Mutating a minibinder against an Undibacterium N-acetyltransferase

A tyrosine stood out from one helix of the target, an N-acetyltransferase from Undibacterium, offering a binder both an aromatic ring and a hydroxyl group. Around it lay aliphatic side chains, histidines and several charged residues. Every structure and outcome described here was computed, and none came from a binding measurement.

Target sequence: MQLRTATLSDALAIAYLHAENWRLIYRGMLSDAYLDHEVHAERLASWEERLRSPAENQYIVVAEDQGIVRGFACAFANEHPQWGHYLDNLHVAADSKGQNIGARLMADVARWCSGIDAARGLYLWVAAANPSAIRFYQRVGGVAADDELWEPPGGGQVLCLRYTWPDMAVLKA

Starting sequence of the 67-residue minibinder: MSEAERERLARIERIFEGMLEYAREELAELRASGNEEANAELRAMYEKIISDFEGILEYWRRRRAES

Predicted complex (target, then binder):
């Protein structure tokens, strides 16, 4: 298993993994119609755009095992004046959990962000109703800060908690 | 159903058709490679993606025909 920068040819694999994780994570929070019938196309459109027309501060990394994408992360450097670098996505395939892939992806994001500005922190948003993700972020040193309502694709509202790492050095794999 | 909604549904169908075309091409290349054991998991992954998208595309086609 290796980490590598994503390319446009990864768009379907990333979108499929992302959509499948959303179907598990957001069951009961987003409509069944969206999760069962719309999420794959919607995520593909989003990932194709990001990979075709990347922002200057964008980084997308995949964890790959013999051609199979097992996880991915997407970050934006210097995205917030107070909270620093932004981890927009971190997802690991359900059948690949327990292999430390999430921690390795976060460490790689922290490495990349440190190359741009090591003095700034890293933050993300996690759904309040996603306790396993919250436990993982706490385990890797994340600190809860504030919250915000997210209006996801497909409608509704999801309460999200900001987790932050003021010192990214704690995110060693 | 509004004209805007009908167009959105047609766009969704075209997206799934494109995803299926891509996944079917990838699966065909894997089957032609002669590396059956080495590619077994990757072939199974594309087979699952194709099956899922065929079901979703059928759902959308039925929705549009019923509207």
């Amino acid at each position: 298993m290796q980490l590598r920068t994503a390319t446009l040819s990864d768009a379907l694999a990333i979108a499929y993994l992302h959509a499948e994780n959303w179907r598990l994570i957001y069951r009961g929070m987003l409509s069944d119609a969206y999760l069962d019938h719309e999420v794959h196309a919607e995520r593909l459109a989003s990932w194709e755009e990001r990979l075709r027309s990347p922002a200057e501060n964008q980084y997308i990394v995949v964890a790959e095992d013999q051609g199979i994408v097992r996880g991915f992360a997407c970050a934006f450097a210097n995205e917030h004046p107070q909270w620093g670098h932004y981890l927009d996505n971190l997802h690991v395939a359900a059948d690949s959990k327990g292999q430390n892939i999430g921690a390795r992806l976060m460490a790689d994001v922290a490495r990349w962000c440190s190359g741009i500005d090591a003095a700034r922190g890293l933050y993300l948003w996690v759904a309040a109703a996603n306790p396993s993700a919250i436990r993982f972020y706490q385990r890797v040193g994340g600190v809860a800060a504030d919250d915000e309502l997210w209006e996801p694709p497909g409608g509704g509202q999801v309460l999200c908690l900001r987790y932050t790492w003021p010192d990214m050095a704690v995110l060693k794999a | 159903m509004s004209e805007a909604e009908r167009e959105r549904l047609a766009r969704i169908e075209r997206i799934f058709e494109g995803m299926l075309e891509y996944a079917r091409e990838e699966l065909a290349e894997l089957r032609a490679s002669g590396n059956e054991e080495a590619n077994a998991e990757l072939r199974a992954m594309y087979e699952k993606i194709i099956s899922d998208f065929e079901g979703i595309l059928e759902y959308w086609r039925r929705r549009r025909a019923e509207s």

The binder met the target with two helices. The first laid Ile15, Phe16, Met19 and Tyr22 across target Leu12, His40, Ala41 and Leu44. The second ran from target Ile68 and Arg70, past that tyrosine, target Tyr16, to target His37 and Glu38. Each mutant was made from the running best, initially the starting design, and compared with it.

E47R, in the second helix, left predicted affinity about the same. Neither the glutamate nor the arginine kept up any contact with the target, which probably explains why a full charge reversal mattered so little. The starting design remained the running best.

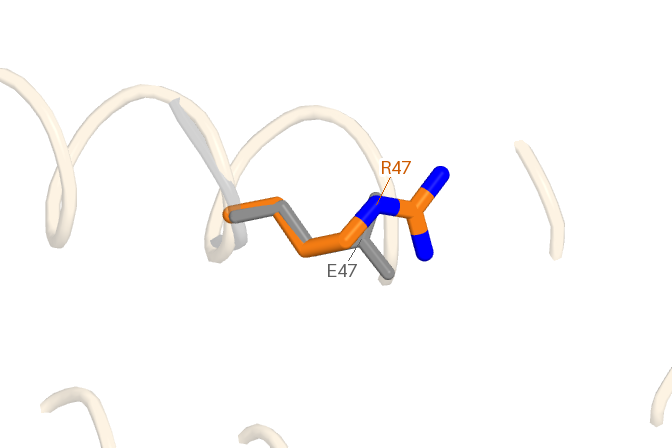
E47R, with the old side chain gray and the new one orange; target residues, blue in the close-ups, are too distant to appear here. The close-ups each come from a single predicted structure, whose polar contacts are dashed; only those that persist from model to model count as bonds in the text.

F16Y, in the first helix, was favored by the calculation. Binder Phe16 had rested against target His40 and Ala41. The tyrosine stayed against Ala41 and formed a hydrogen bond to the backbone of target His37. A hydroxyl can give a ring a polar anchor with little change in shape, and that plausibly helped here. The mutation was carried forward.

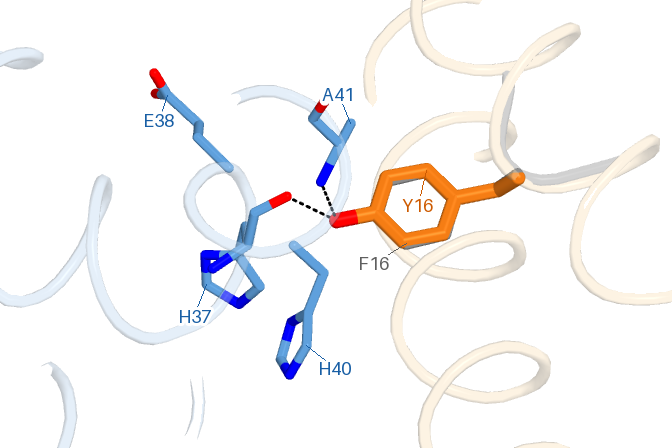
F16Y with target His37, Glu38, His40 and Ala41.

K48L, in the second helix, gave a poorer predicted binder and was dropped. Binder Lys48 had donated a hydrogen bond to target Tyr16, whereas leucine only grazed that residue. Shorter and without an amino group, leucine apparently offered little in place of the polar contact.

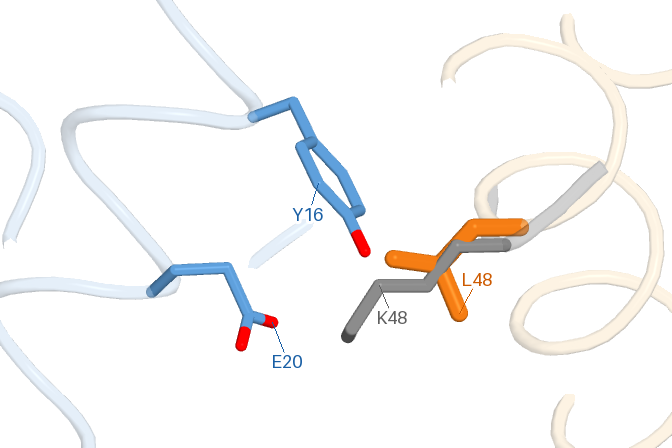
K48L with target Tyr16 and Glu20.

E41K was predicted to destabilize the complex severely. Binder Glu41, in the second helix, had lain against target Ile68 and formed a salt bridge with target Arg70, although target Asp95 was also near. With lysine, the binder could not be placed reliably. Turning the attraction to Arg70 into a repulsion was the likely cause, and the glutamate stayed.

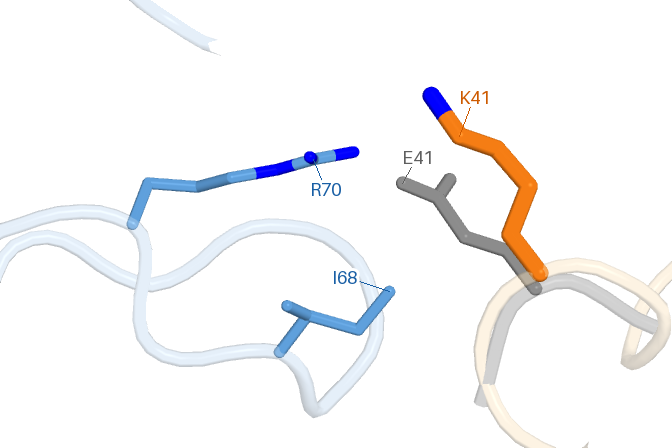
E41K beside target Ile68 and Arg70.

With L42Y, one position along, predicted affinity decreased sharply. Binder Leu42 had made a nonpolar contact with Ile68 on a target strand, and the mutant had no dependable binding arrangement. A long, rigid phenol may have fitted poorly where a compact aliphatic side chain had sat.

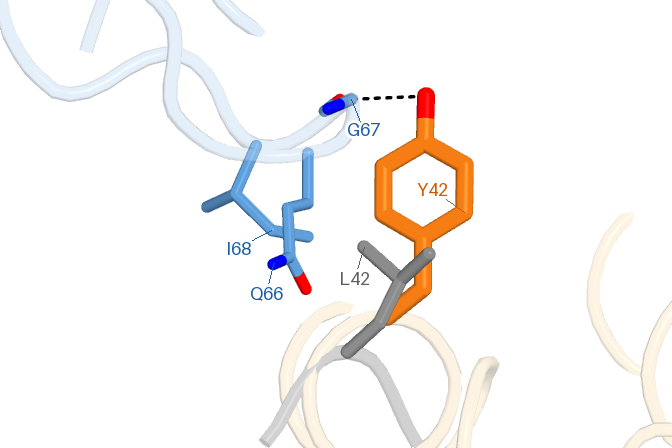
L42Y with target Gln66, Gly67 and Ile68.

The K48M mutant underperformed in silico by a wide margin. Methionine resembles lysine in being long and flexible, but it cannot donate the hydrogen bond to target Tyr16, and the binder's position became uncertain. This again suggested a role for the amino group, though it did not explain why methionine fared worse than leucine.

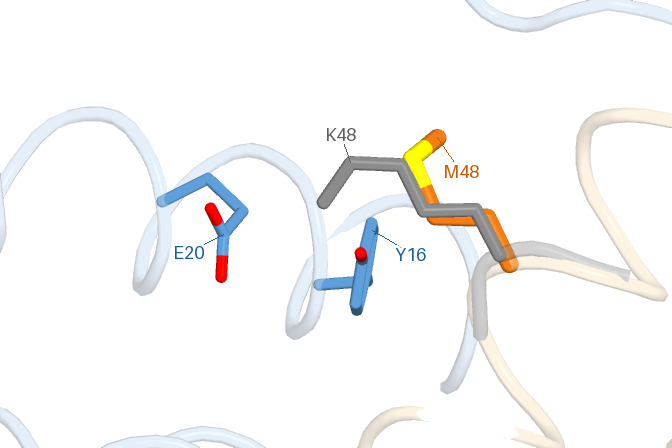
K48M with target Tyr16 and Glu20.

The calculation strongly disfavored L42K. Where leucine had leaned on target Ile68, lysine yielded no trustworthy model of the complex. Trading a branched hydrocarbon for a chain with a charged, water-seeking tip probably suited this nonpolar neighbor poorly.

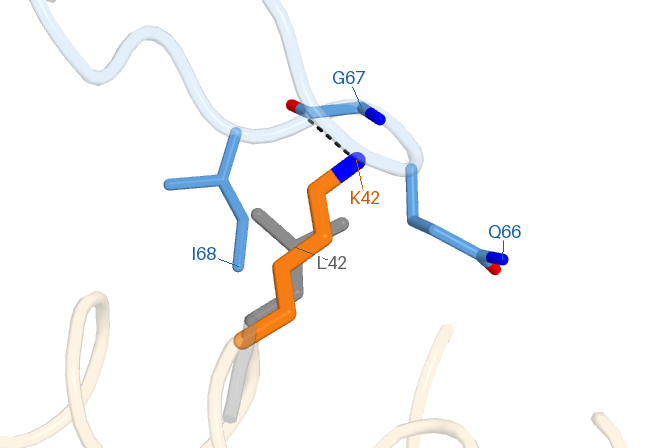
L42K beside target Gln66, Gly67 and Ile68.

F53W, in the second helix, produced a far poorer predicted binder. Binder Phe53 had nestled among target Leu12, Tyr16 and His40, in the middle of the site. With tryptophan, no convincing placement emerged. A space bounded by two target helices may have had too little room for the larger indole.

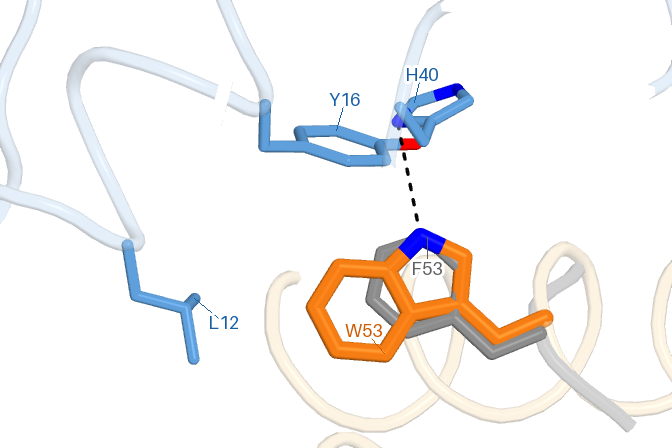
F53W among target Leu12, Tyr16 and His40.

F53L decreased predicted affinity, though less drastically. Leucine kept none of the ring's contacts with target Leu12, Tyr16 and His40, and a new contact between binder Met19 and target His40 did not make up the loss. Since both a larger and a smaller side chain lost ground, phenylalanine seemed well matched to the space, and it was retained.

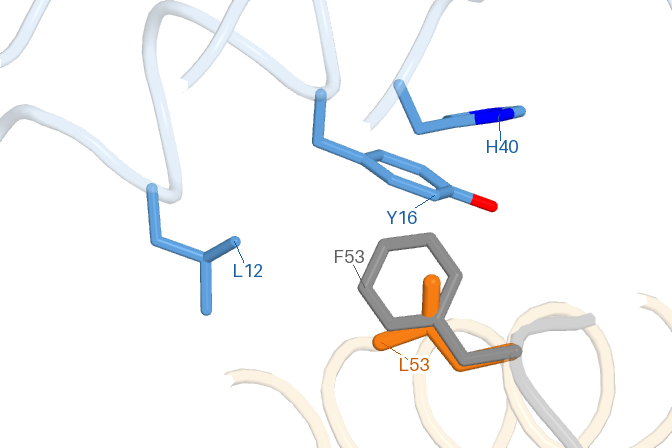
F53L among target Leu12, Tyr16 and His40.

L42F was disfavored by the calculation. The contact of binder Leu42 with target Ile68 gave way to a complex of uncertain geometry. The penalty was smaller than with tyrosine or lysine, but it suggested that hydrophobicity alone was insufficient and that leucine's shape also counted.

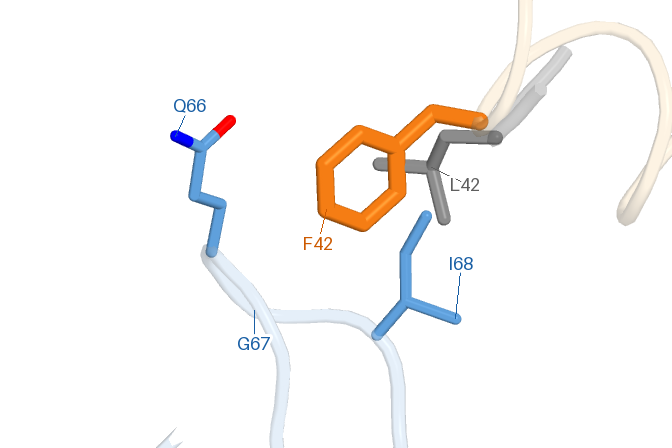
L42F with target Gln66, Gly67 and Ile68.

W60Y, late in the second helix, underperformed in silico. Binder Trp60 had hydrogen-bonded to the backbone of target His37 while covering both His37 and Glu38. Tyrosine preserved the bond and the His37 contact but no longer reached Glu38, so the broader surface of the indole may have been useful. The running best still carried only F16Y.

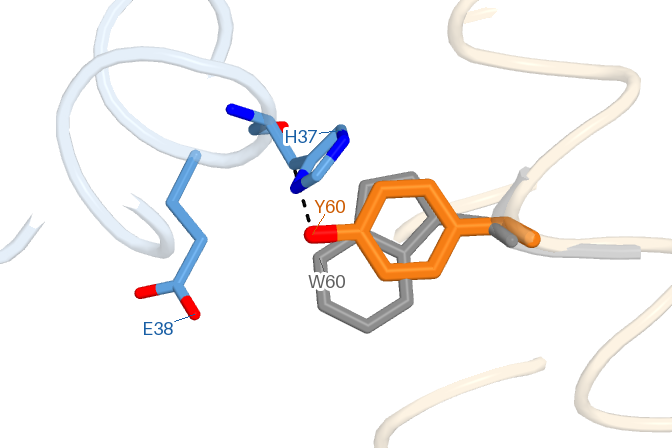
W60Y beside target His37 and Glu38.

Y22E, in the first helix, was predicted to stabilize the complex. Glutamate touched target Leu12 as the tyrosine had, presumably through its methylene groups, and binder Met19 gained a contact with target His40. The same gain had appeared with F53L, so the contacts did not fully explain the result. Y22E joined F16Y in the running best.

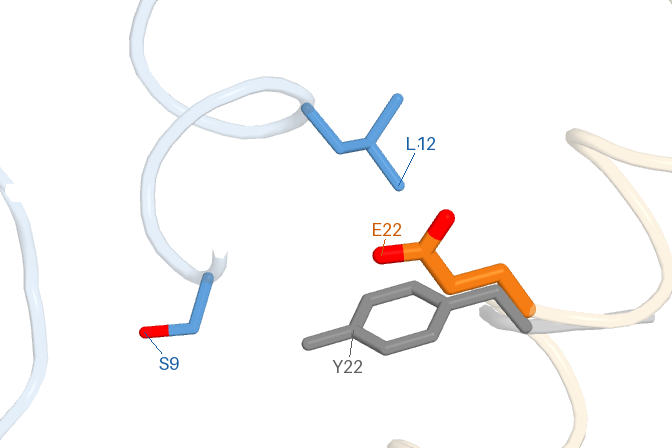
Y22E with target Ser9 and Leu12.

K48E brought a large decrease in predicted affinity. Lysine's hydrogen bond to target Tyr16 was removed, and the binder had no well-defined position. A carboxylate may also have been repelled by nearby target Glu20, but what the leucine, methionine and glutamate mutants shared was the loss of a positively charged donor.

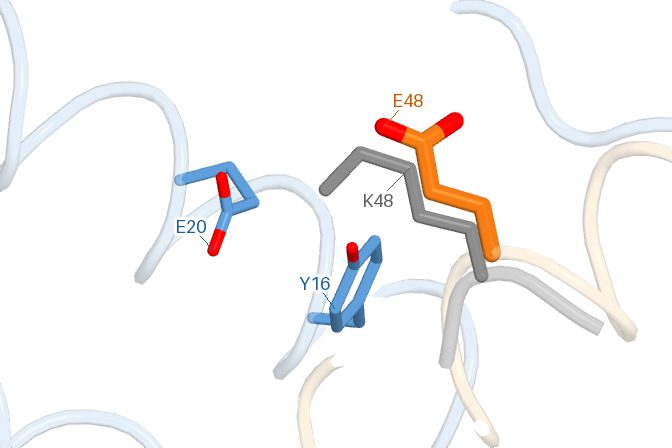
K48E beside target Tyr16 and Glu20.

L42R was strongly disfavored by the calculation. Arginine lay against target Gly67 and Ile68, just as leucine did in the running best, so the contacts alone did not account for the drop. Partly burying a charge may have been costly. Leucine, which had outperformed both aromatic and basic replacements in silico, stayed.

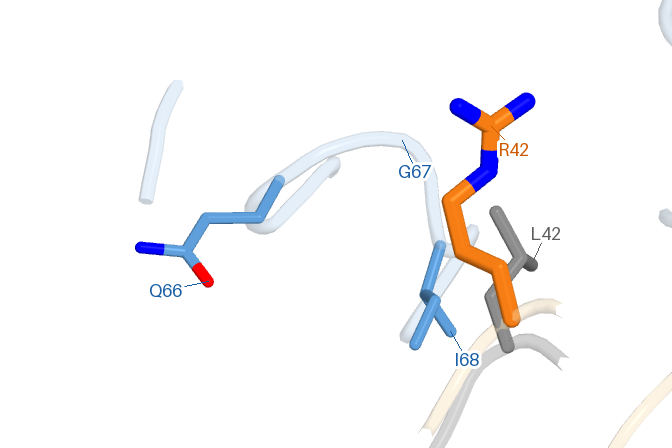
L42R with target Gln66, Gly67 and Ile68.

I49F, in the second helix, was neither favored nor disfavored by the calculation. Binder Ile49 had touched only target Tyr16, while phenylalanine also reached target Leu12 and Ala13, and binder Met19 regained contact with Leu12. Wider contact did not by itself make a better predicted binder, and the mutation was not kept.

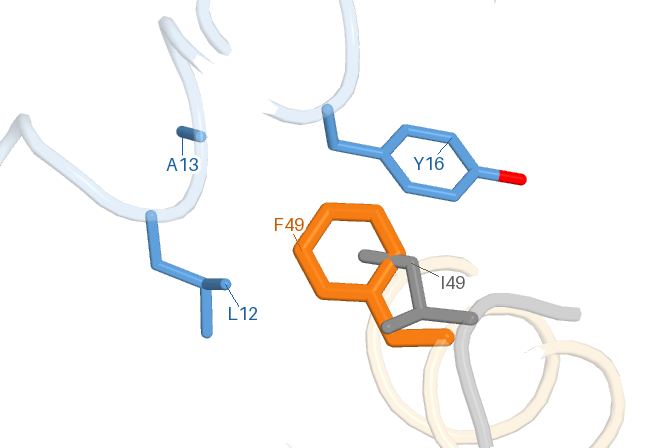
I49F with target Leu12, Ala13 and Tyr16.

With I49W, predicted affinity increased greatly. Tryptophan likewise extended the contact from target Tyr16 to Leu12 and Ala13, and the interface shifted elsewhere. Binder Arg8 formed a salt bridge with target Glu38, and binder Ile12 settled against the same residue. Binder Tyr16 exchanged its hydrogen bond to the backbone of target His37 for close packing with that residue. Binder Leu42 lost touch with target Ile68, as did binder Phe53 with target Leu12.

Phenylalanine had reached the same target residues without benefit, so the gain may have come from the indole covering the helix face more fully, from the accompanying shift, or from both. I49W was carried forward with F16Y and Y22E.

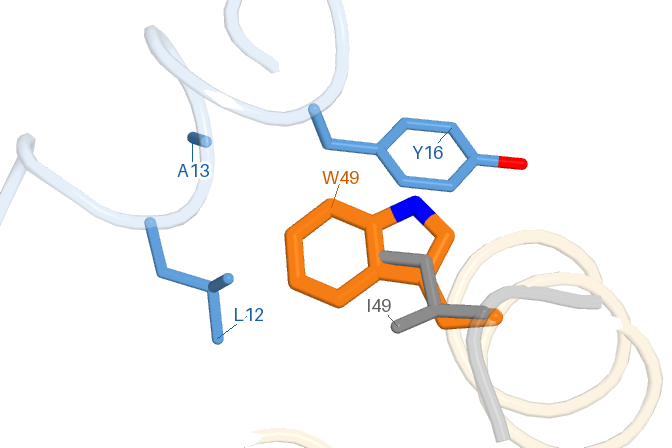
I49W with target Leu12, Ala13 and Tyr16.

The A10E mutant performed about as well in silico as the running best and was not adopted. This position in the first helix had no lasting contact with the target as either alanine or glutamate, so the added charge apparently had nothing to act on across the interface.

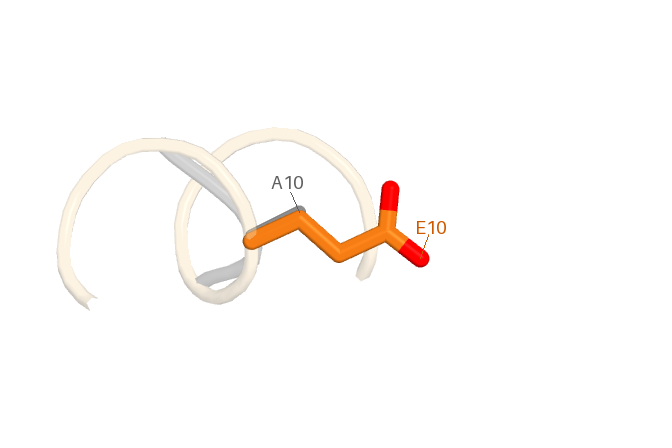
A10E, with no target residue near enough to be drawn.

I15W was predicted to destabilize the complex greatly. Binder Ile15, in the first helix, had sat against target Ala41, and the tryptophan mutant could not be positioned with confidence. An alanine lets a partner helix come close, and a bulky ring there may have prevented that approach.

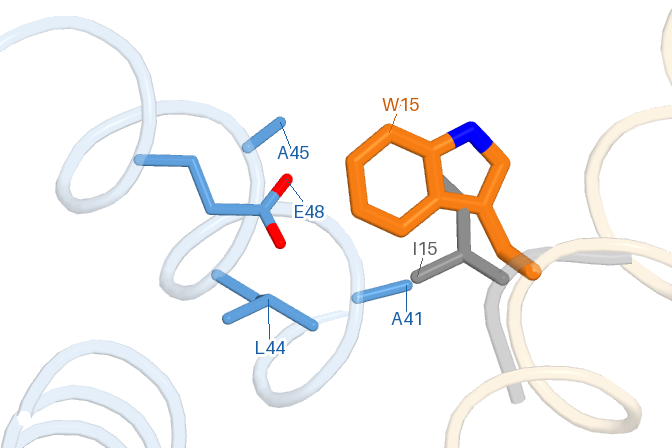
I15W with target Ala41, Leu44, Ala45 and Glu48.

D52L, in the second helix, made no appreciable difference to predicted affinity. Binder Asp52 had hydrogen-bonded to target Tyr16 while lying near the like charge of target Glu20. Leucine instead made nonpolar contact with target Tyr16 and His40. The lost bond may have been balanced by new packing and relief of repulsion. The aspartate was retained.

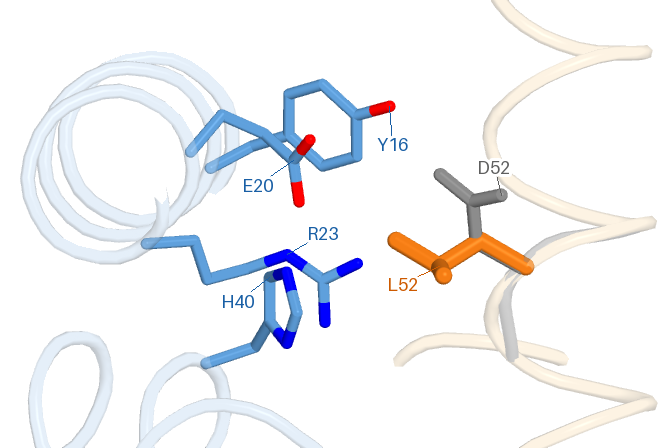
D52L with target Tyr16, Glu20, Arg23 and His40.

The best design overall combined F16Y, Y22E and I49W, and was a far better predicted binder than the starting design.

Final sequence: MSEAERERLARIERIYEGMLEEAREELAELRASGNEEANAELRAMYEKWISDFEGILEYWRRRRAES

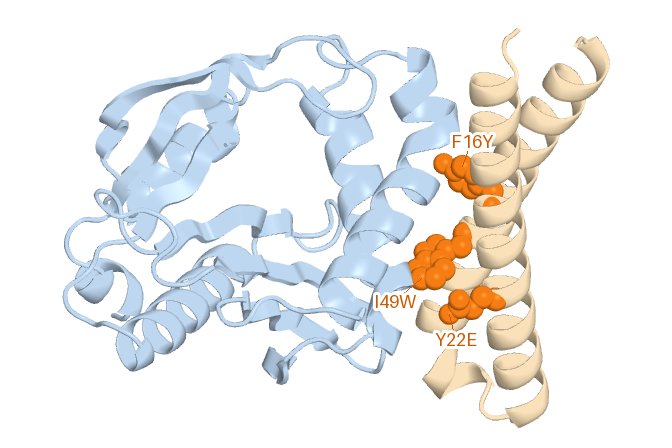
The final complex, with the target pale blue, the binder pale orange and the side chains that differ from the start as orange spheres.

Against this target, the predictions favored an aromatic center with each ring sized to its place. In the confidently modelled final complex, binder Trp49 covered target Leu12, Ala13 and Tyr16, while binder Phe53 met target Tyr16 and His40. Binder Tyr16 lay along target His37, Glu38, His40 and Ala41, hydrogen-bonding to the backbone of Val39 and His40 and to the His40 side chain. At binder position 60, tryptophan was preferred to tyrosine, and it bonded to the backbone of target His37, a residue also flanked by binder Ile56 and Tyr59.

Around that center, the favored design paired binder Glu41 with target Arg70 and binder Arg8 with target Glu38. It placed nonaromatic hydrophobic side chains on nonpolar patches: binder Ile15 and Met19 around target Ala41, and binder Met45 on target Ile68. Glutamate was preferred to tyrosine at binder position 22. Binder Leu42 and Lys48 outperformed every replacement in silico, although those comparisons preceded I49W and neither residue held a steady contact in the final model.

The predictions argued against tryptophan at binder positions 15 and 53, leucine at 53, lysine at 41, aromatic or basic residues at 42, and removal of the amino group at 48. They tolerated the charge changes at binder positions 10 and 47, which made no steady contact with the target, and either aspartate or leucine at 52.